Client: Which surface of the target, a DUF985 domain-containing protein, does this 88-residue minibinder cover?

The target sequence is: MSIVKSLIEYHKMIPHPEGGHYVEVFKNKDVSHIYFLLEGHEHSHWHRITKNETVHFYSGDPLEIYTSKDGEEFETNQIGSNNNFIYSIEKNTWFAMKPKGKYSLIGCTVAPAFEFEDLELAPKDWKPSKFNLSLK

The starting binder is: GVKIDEEELMAMSEEEAREYIEKAVEELEKEVAEKIKAGKVDPEKVWNMEALVGLILKYIAVAPNYEAKKDLYRSLVVVLKRLQRLLQ

Modelled complex:
Amino acid sequence: MSIVKSLIEYHKMIPHPEGGHYVEVFKNKDVSHIYFLLEGHEHSHWHRITKNETVHFYSGDPLEIYTSKDGEEFETNQIGSNNNFIYSIEKNTWFAMKPKGKYSLIGCTVAPAFEFEDLELAPKDWKPSKFNLSLK
Amino acid sequence: GVKIDEEELMAMSEEEAREYIEKAVEELEKEVAEKIKAGKVDPEKVWNMEALVGLILKYIAVAPNYEAKKDLYRSLVVVLKRLQRLLQ
Repeated sequence: MSIVKSLIEYHKMIPHPEGGHYVEVFKNKDVSHIYFLLEGHEHSHWHRITKNETVHFYSGDPLEIYTSKDGEEFETNQIGSNNNFIYSIEKNTWFAMKPKGKYSLIGCTVAPAFEFEDLELAPKDWKPSKFNLSLK
Repeated sequence: GVKIDEEELMAMSEEEAREYIEKAVEELEKEVAEKIKAGKVDPEKVWNMEALVGLILKYIAVAPNYEAKKDLYRSLVVVLKRLQRLLQ
């Protein structure tokens, strides 16, 4: 059994509709936490939320996080290497994530707690206009 | 228009709630498509709410139990009502 399959089974993760697997660890009105697992052939799609989100690296290969505040320029940040374990994404920032290897296991914390009303998905195939990397 | 009553929905059995939601979503999606085709609604103004409806339905499909589905139904009702207002 692969390490990915073992992590999914142990934590009782379920498929995430936008790619990967997740499980809610805790939620009240003040905060929500999930485990999120992305495999190397997967990525999160461009999206933003009206609340702050902090991403925590737990195990696997490094994760690249791409952000864009204006929908034109983008920044690349990486967690899970060089002792970088955490990255906070300010509210209303477009972002997407991609593993640098076979998989990344992370935590996602949103405060106040995530609600679907907070989420804005980018249009299909949309990316920041200057984004020139491949998500897959 | 489609009538969505959260109190009635929350009092339903799992099977009843599923049918209620499926019918409400189907009718609303038909209205959206019809109004976009007729040029009465700007697709850009409703696109995000339609995407959220689809996303929440995917989460409902994989929810582990009925209590989790009920929480998702509440979120879905909020999004469906926002979408209805955008059609008016």

Consultant: It covers two stretches of the target, one from Ile14 to Tyr22 and another from Glu115 to Pro123, where prolines, aromatic rings and leucines lie among glutamates. The binder faces them with helices 3 and 4. All the structures and binding outcomes we discuss are computed, and none is measured.

Client: The first trial is N48F/V62M, in helix 3. Binder Asn48 touches target Glu120 and hydrogen-bonds to the Leu121 backbone, while Val62 grazes target Ile14. Does the pair improve binding?

Consultant: No, it makes predicted binding worse, and no reliable bound arrangement emerges. Phenylalanine cannot make asparagine's side-chain hydrogen bond, which may matter, but either edit could be responsible. The starting design remains the parent sequence, the best so far, on which each trial builds.

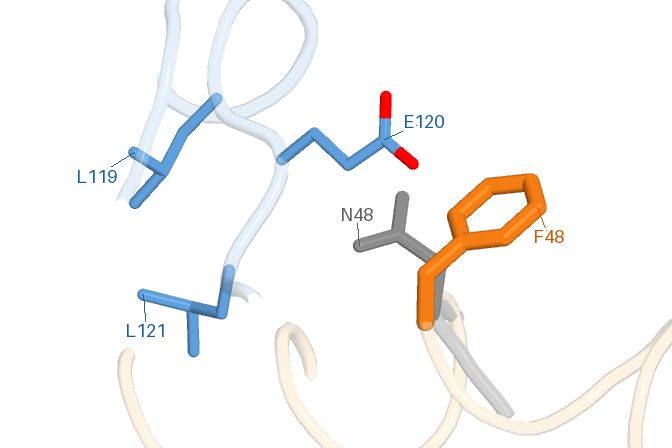
N48F is overlaid on the parent's pose near target Leu119, Glu120 and Leu121, with the old side chain gray, the new one orange and target residues blue. Here and below, any dashes link polar atoms that lie close in one sampled model; a bond that most other predictions lack is treated as absent in the text.

Client: Binder Val62 only brushes target Ile14, and Val78, in helix 4, rests on target Glu117. What does V62L/V78K do to affinity?

Consultant: It raises predicted affinity, and both edits join the parent sequence. Leu62 reaches target Pro15 and Pro17, and Lys78 forms a salt bridge with target Glu115. Binder Asn48 adds a hydrogen bond to the target's Leu119 backbone, though binder Leu55 loses target Phe116. Better coverage of the prolines and charge pairing could both contribute.

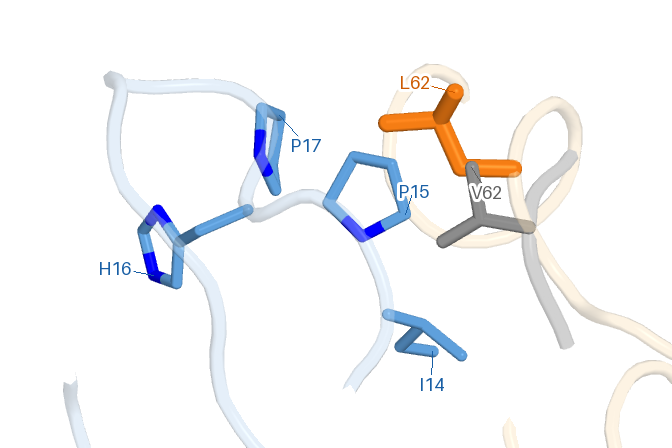
V62L is shown with target Ile14, Pro15, His16 and Pro17.

Client: Binder Asn48 now bonds to two target backbone sites, and Lys78 pairs with target Glu115. Tyr59, in helix 3, hydrogen-bonds to target His16 and contacts Pro17, Tyr22 and Phe116. May I ask whether N48E/Y59I/K78Y is bad news?

Consultant: Yes, very bad news for predicted binding, with no dependable placement of the binder. Three sets of interactions are disturbed together, so the blame cannot be divided.

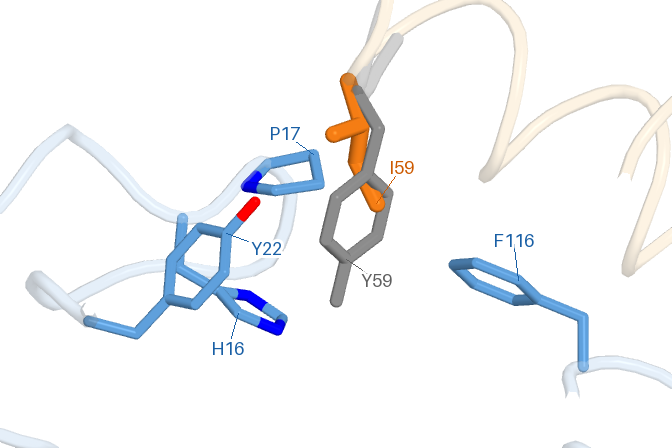
Y59I is overlaid on the parent's pose near target His16, Pro17, Tyr22 and Phe116.

Client: Binder Ala51, in helix 3, just reaches target Leu121, and Lys78 holds its salt bridge. Would binding suffer with A51G/K78G?

Consultant: Yes, it is predicted to suffer badly, and the bound structure is uncertain. Glycine cannot form the salt bridge and tends to destabilize helices, so both effects are plausible.

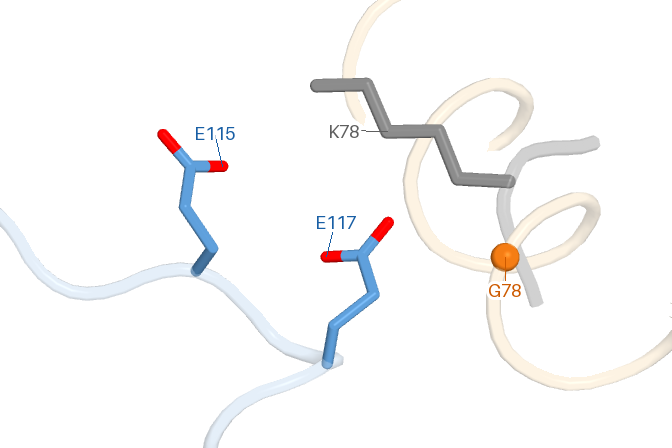
K78G is shown with target Glu115 and Glu117.

Client: Binder Tyr59 sits among target His16, Pro17, Tyr22 and Phe116. Does Y59S alone improve binding?

Consultant: No, it makes modelled binding far worse. Of those partners, Ser59 keeps only Phe116. Contacts shift elsewhere too: binder Trp47 gains target His45 and Lys124, while binder Asn48 and Leu52 lose their links to target Leu119. Serine is probably too small and polar to fill this space.

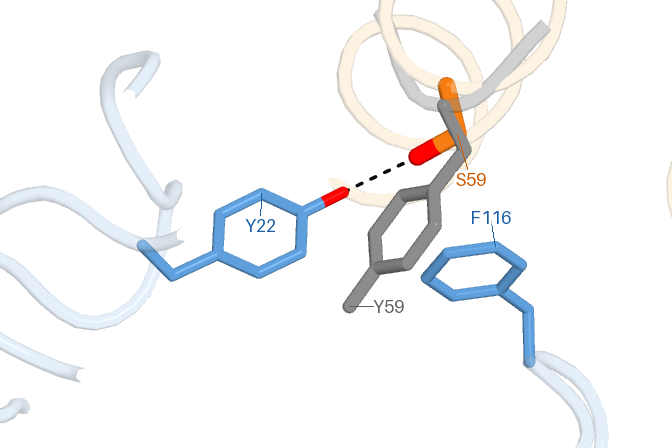
Y59S is shown near target Tyr22 and Phe116, with the parent overlaid on the new pose.

Client: Binder Ala51 skims target Leu121, Lys58 in helix 3 leans on target Pro17, and Pro64, in a loop, meets target Ile14. What does A51M/K58H/P64F do to affinity?

Consultant: It sharply lowers predicted affinity, leaving no trustworthy complex to inspect. Crowding by bulkier residues or loss of the loop's rigid proline might explain it.

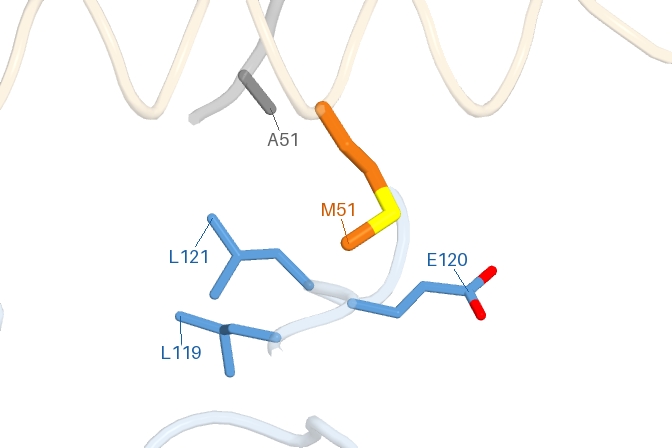
A51M is overlaid on the parent's pose near target Leu119, Glu120 and Leu121.

Client: Back at binder Tyr59, with its hydrogen bond to target His16 and its packing against the neighboring rings, is Y59M bad news?

Consultant: No, it's good news for predicted binding, and Met59 enters the parent sequence. It keeps target Pro17, Tyr22 and Phe116 but gives up His16, while binder Leu55 loses target Pro17. The hydrogen bond therefore looks dispensable. A long, flexible, nonpolar side chain may settle among these rings more comfortably, although the contacts alone do not explain the gain.

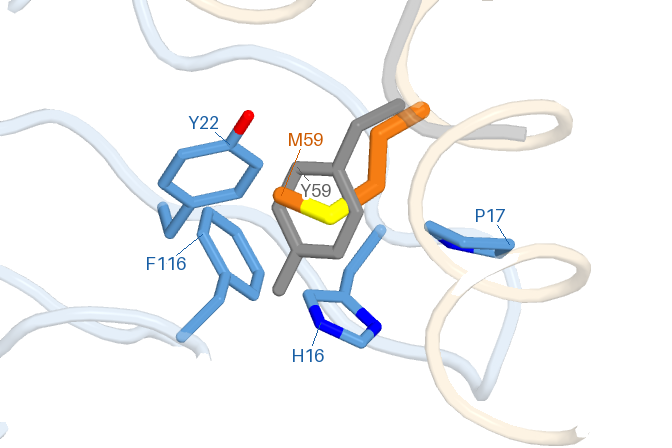
Y59M is shown with target His16, Pro17, Tyr22 and Phe116.

Client: Binder Glu26, in helix 2, has no lasting target contact. In helix 3, Ile56 touches target Phe116, and Leu62 covers target Pro15 and Pro17. Would binding suffer with E26K/I56L/L62Q?

Consultant: Yes, binding is expected to suffer. Leu56 still meets Phe116, but Gln62 retains only Pro15, even as binder Leu55 regains Pro17. A polar amide probably suits the proline rings less well than leucine does, though the other edits may contribute.

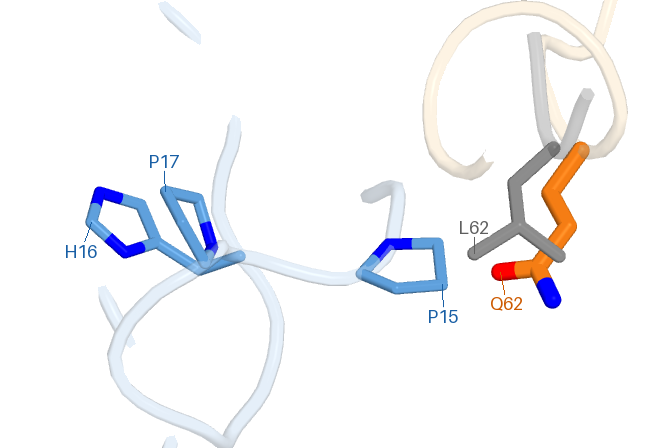
L62Q is shown with target Pro15, His16 and Pro17.

Client: Binder Trp47, in helix 3, lies across target Leu121, Ala122 and Pro123, and Ile56 adjoins target Phe116. Does W47H/I56T improve binding?

Consultant: No, computed binding is much worse. His47 makes no persistent target contact, while Thr56 still touches Phe116. The cost could come from losing tryptophan's broad ring, from placing a hydroxyl beside phenylalanine, or from both.

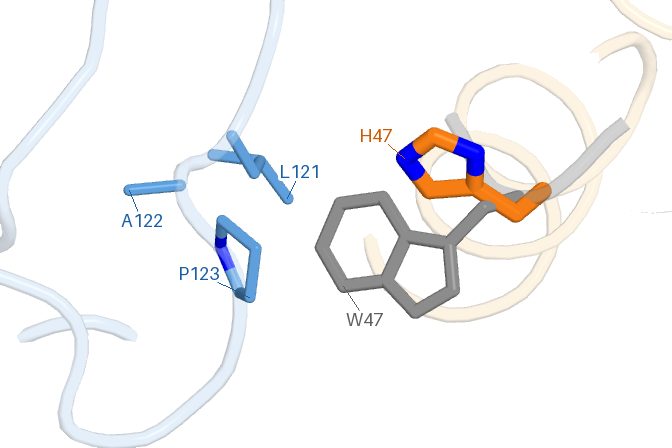
W47H is shown with target Leu121, Ala122 and Pro123.

Client: Binder Asn48 bonds to the backbone of target Leu119 and Leu121, and binder Leu55, also in helix 3, presses against Leu121. What does N48I/L55Y do to affinity?

Consultant: It greatly lowers expected affinity, and the binder's position is unresolved. Isoleucine has no amide for those hydrogen bonds, and tyrosine may be too bulky for leucine's place.

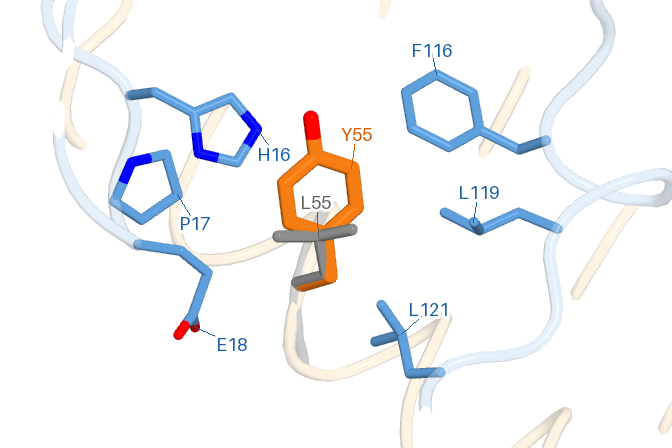
L55Y is overlaid on the parent's pose near target Pro17, Glu18, Phe116 and Leu121.

Client: Besides its backbone bonds, binder Asn48 touches target Glu120, while binder Lys58 rests on target Pro17. Could you tell me whether N48R/K58W is bad news?

Consultant: Yes, predicted binding falls steeply, with no convincing bound structure. Arginine could in principle pair with a glutamate, but it is probably too long to reproduce asparagine's backbone bonds. Tryptophan may also crowd the proline.

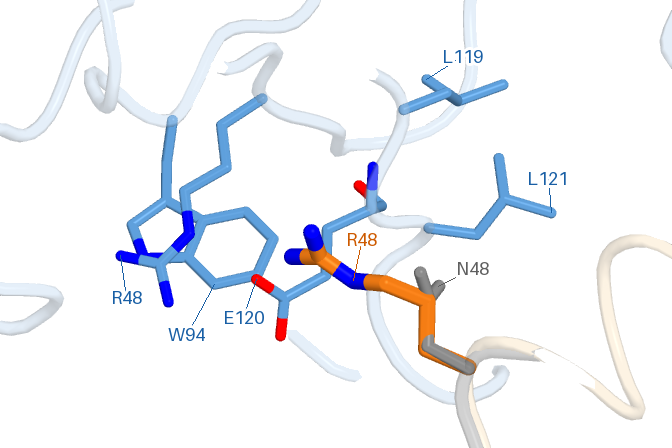
Binder edit N48R is overlaid on the parent's pose near the target's own Arg48, Trp94, Leu119, Glu120 and Leu121.

Client: Binder Leu55 contacts target Leu121. If L55K were made alone, would binding suffer?

Consultant: Yes, severely, according to the prediction. No clear docking emerges, but a likely reason is the cost of burying a charge against the target's nonpolar leucine.

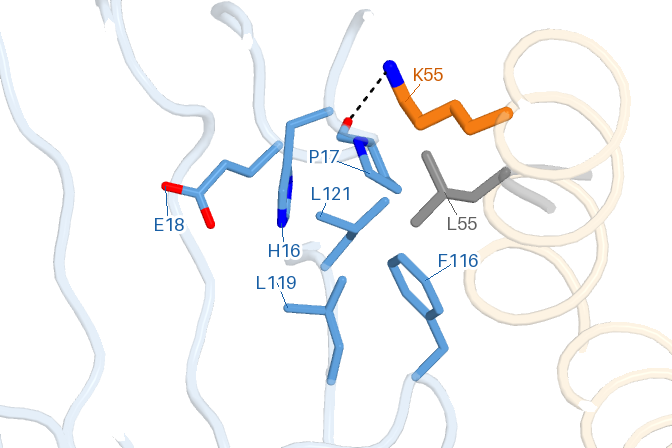
L55K is shown with target Pro17, Glu18, Phe116, Leu119 and Leu121.

Client: Binder Leu72, in helix 4, sits against target Phe116. Does L72K improve binding?

Consultant: No, it makes predicted binding far worse, and the new contacts cannot be read reliably. Lysine probably spoils the nonpolar surroundings of Phe116, and it might also disturb packing between the binder's helices.

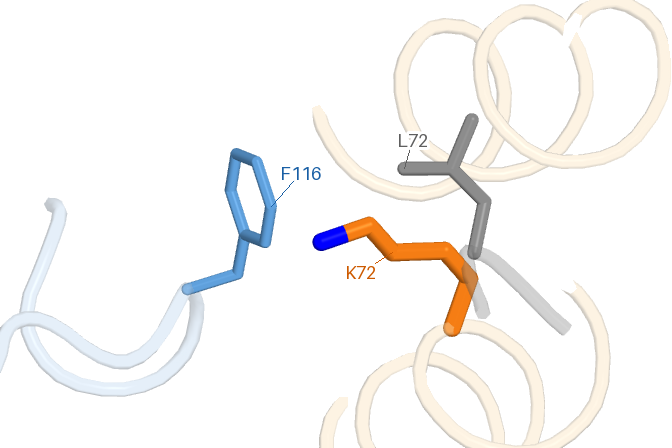
L72K is shown with target Phe116.

Client: In helix 3, binder Leu52 meets target Leu119, and binder Leu55 meets target Leu121. What does L52G/L55Y do to affinity?

Consultant: It lowers modelled affinity a great deal, without a settled binding mode. Glycine may leave a gap and loosen the helix, while tyrosine adds bulk. Both trials containing L55Y fare badly, but neither isolates it.

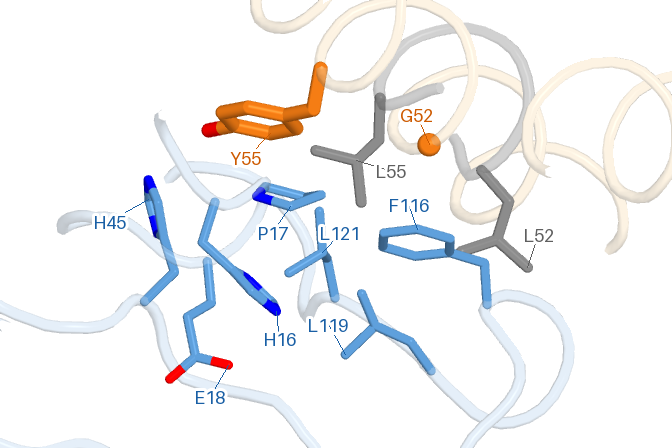
L52G/L55Y is shown with target Pro17, His45, Phe116, Leu119 and Leu121.

Client: Binder Ser75, in helix 4, also touches target Phe116. May I ask whether S75L is bad news?

Consultant: Yes, it's very bad news in the prediction, which gives no credible complex. Leucine usually suits an aromatic neighbor, so the likely problem is space: this position may have room only for a small side chain.

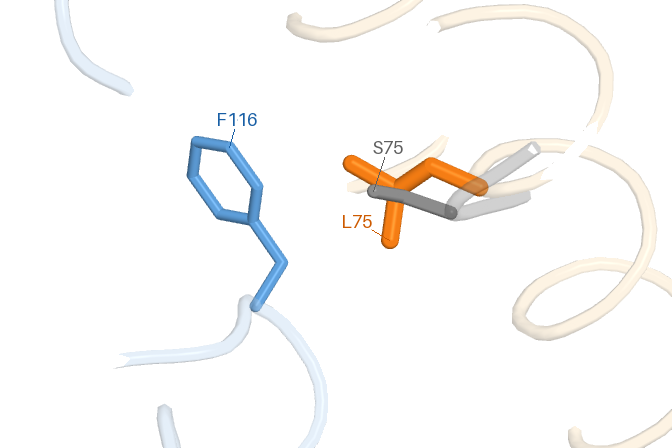
S75L is shown with target Phe116.

Client: Binder Lys58 lies against target Pro17. Would binding suffer with K58I alone?

Consultant: Yes, computed binding suffers heavily, and the binder has no well-defined placement. Lysine can lay its flexible carbon chain on a proline while keeping its charge in water. Shorter, branched isoleucine may be unable to match that fit.

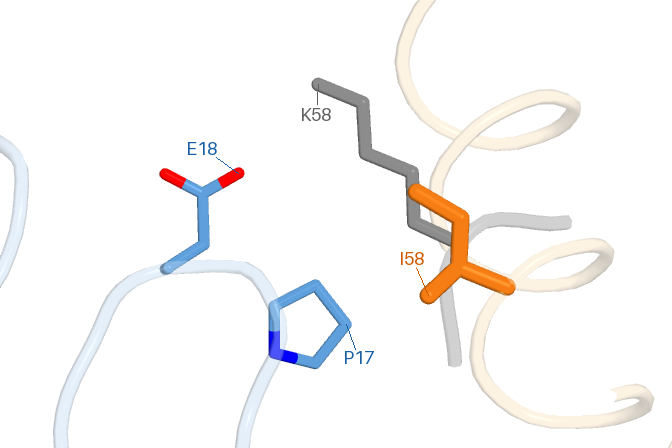
K58I is shown with target Pro17 and Glu18.

Client: Binder Asn48 holds the target backbone, Met59 contacts target Pro17, Tyr22 and Phe116, and Lys78 pairs with target Glu115. Does N48H/M59Y/K78Y improve binding?

Consultant: No, predicted binding is much worse, and the interface is uncertain. The trial reverses the favorable Y59M edit, removes lysine's charge and changes the hydrogen-bonding group at position 48, any of which may contribute.

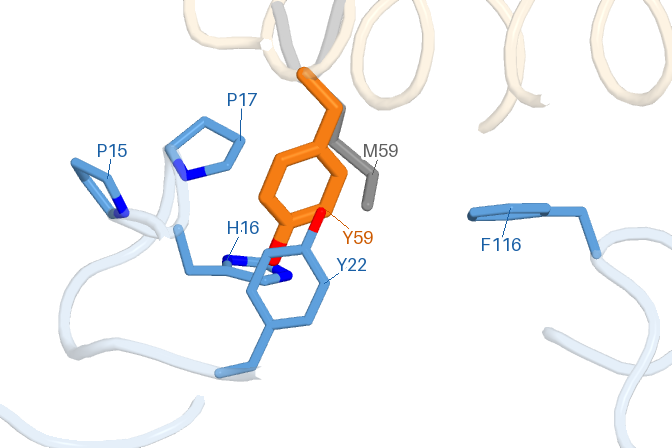
M59Y is overlaid on the parent's pose near target His16, Pro17, Tyr22 and Phe116.

Client: What does L55G do to affinity, given that binder Leu55 rests on target Leu121?

Consultant: It lowers predicted affinity drastically, with no reliable bound geometry. Together with L55K, this suggests that leucine's nonpolar bulk matters here, although glycine may also weaken the helix.

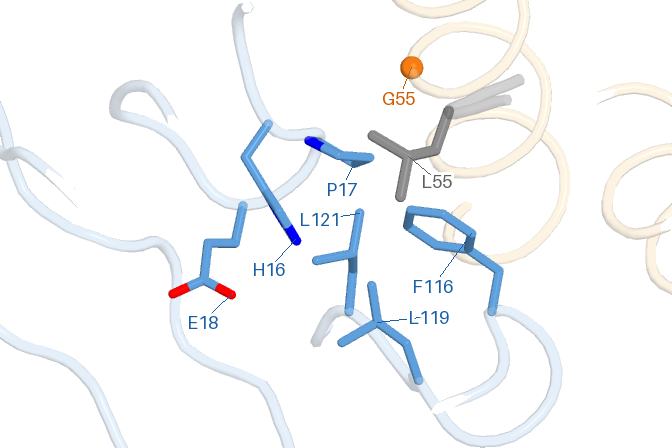
L55G is shown with target Pro17, Glu18, Phe116, Leu119 and Leu121.

Client: Binder Ser13, in a loop, and Met49, in helix 3, have no stable target contacts, while Trp47 covers target Leu121, Ala122 and Pro123. Is S13D/W47H/M49D bad news?

Consultant: No, it's good news for predicted binding, and all three edits are kept. Neither aspartate holds a target contact, and His47 only grazes Pro123. Elsewhere, binder Leu55 regains target Pro17, Lys78 settles against target Glu117, and Arg82 hydrogen-bonds to that glutamate's backbone.

The edited residues' own contacts do not explain the gain, which may reflect a small shift in how the binder sits. Since W47H is tolerated here, I56T becomes the likelier culprit in W47H/I56T, though that remains an inference.

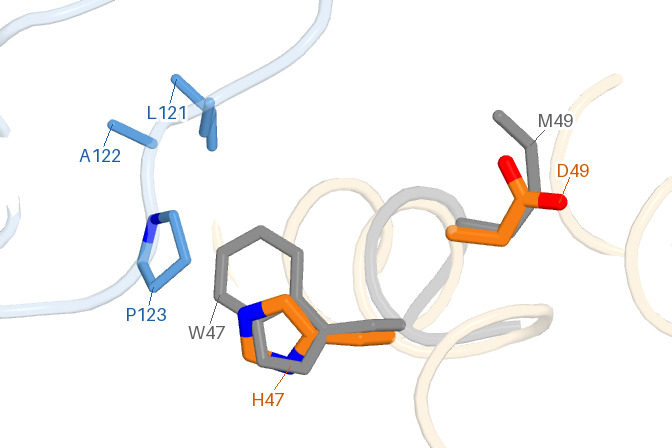
W47H/M49D is shown with target Leu121, Ala122 and Pro123.

Client: Which design is best overall?

Consultant: The one carrying S13D/W47H/M49D/Y59M/V62L/V78K. It is predicted to bind far better than the start, and its interface is modelled with confidence.

Its sequence is: GVKIDEEELMAMDEEEAREYIEKAVEELEKEVAEKIKAGKVDPEKVHNDEALVGLILKMIALAPNYEAKKDLYRSLVKVLKRLQRLLQ

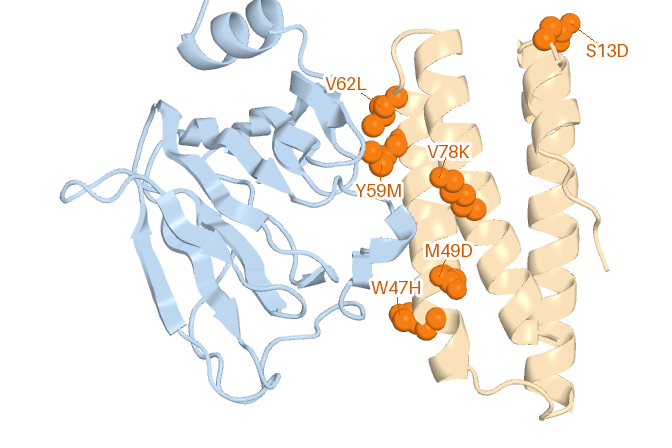
The final complex is shown with the target pale blue, the binder pale orange and side chains that differ from the start as orange spheres.

Client: What does this target want from a binder?

Consultant: The predictions favor closely fitted, mostly nonpolar packing. Target Phe116 is surrounded by binder Ile56, Met59, Leu72 and the small Ser75. Methionine at 59 also reaches target Pro17 and Tyr22, and does better than tyrosine, while serine does far worse. Binder Leu52 and Leu55 together cover target Leu119 and Leu121. Binder Leu55, Lys58 and Leu62 gather around target Pro17, with Leu62 extending to target Pro15 and binder Pro64 meeting target Ile14.

Around that packing, they favor a few specific polar groups. Binder Asn48 hydrogen-bonds to the backbone of target Leu119 and Leu121, and every trial replacing it fares worse, though always alongside other edits. Long, positive side chains at binder positions 78 and 82 appear to suit the acidic patch of target Glu115 and Glu117. A large ring at binder position 47 seems optional.

The clearest things to avoid come from single edits to the binder: lysine at 55 or 72, glycine at 55, serine at 59, leucine at 75 and isoleucine at 58. Those last two show that added hydrophobicity is not enough, and suggest that predicted binding depends on each side chain's size and shape matching its site.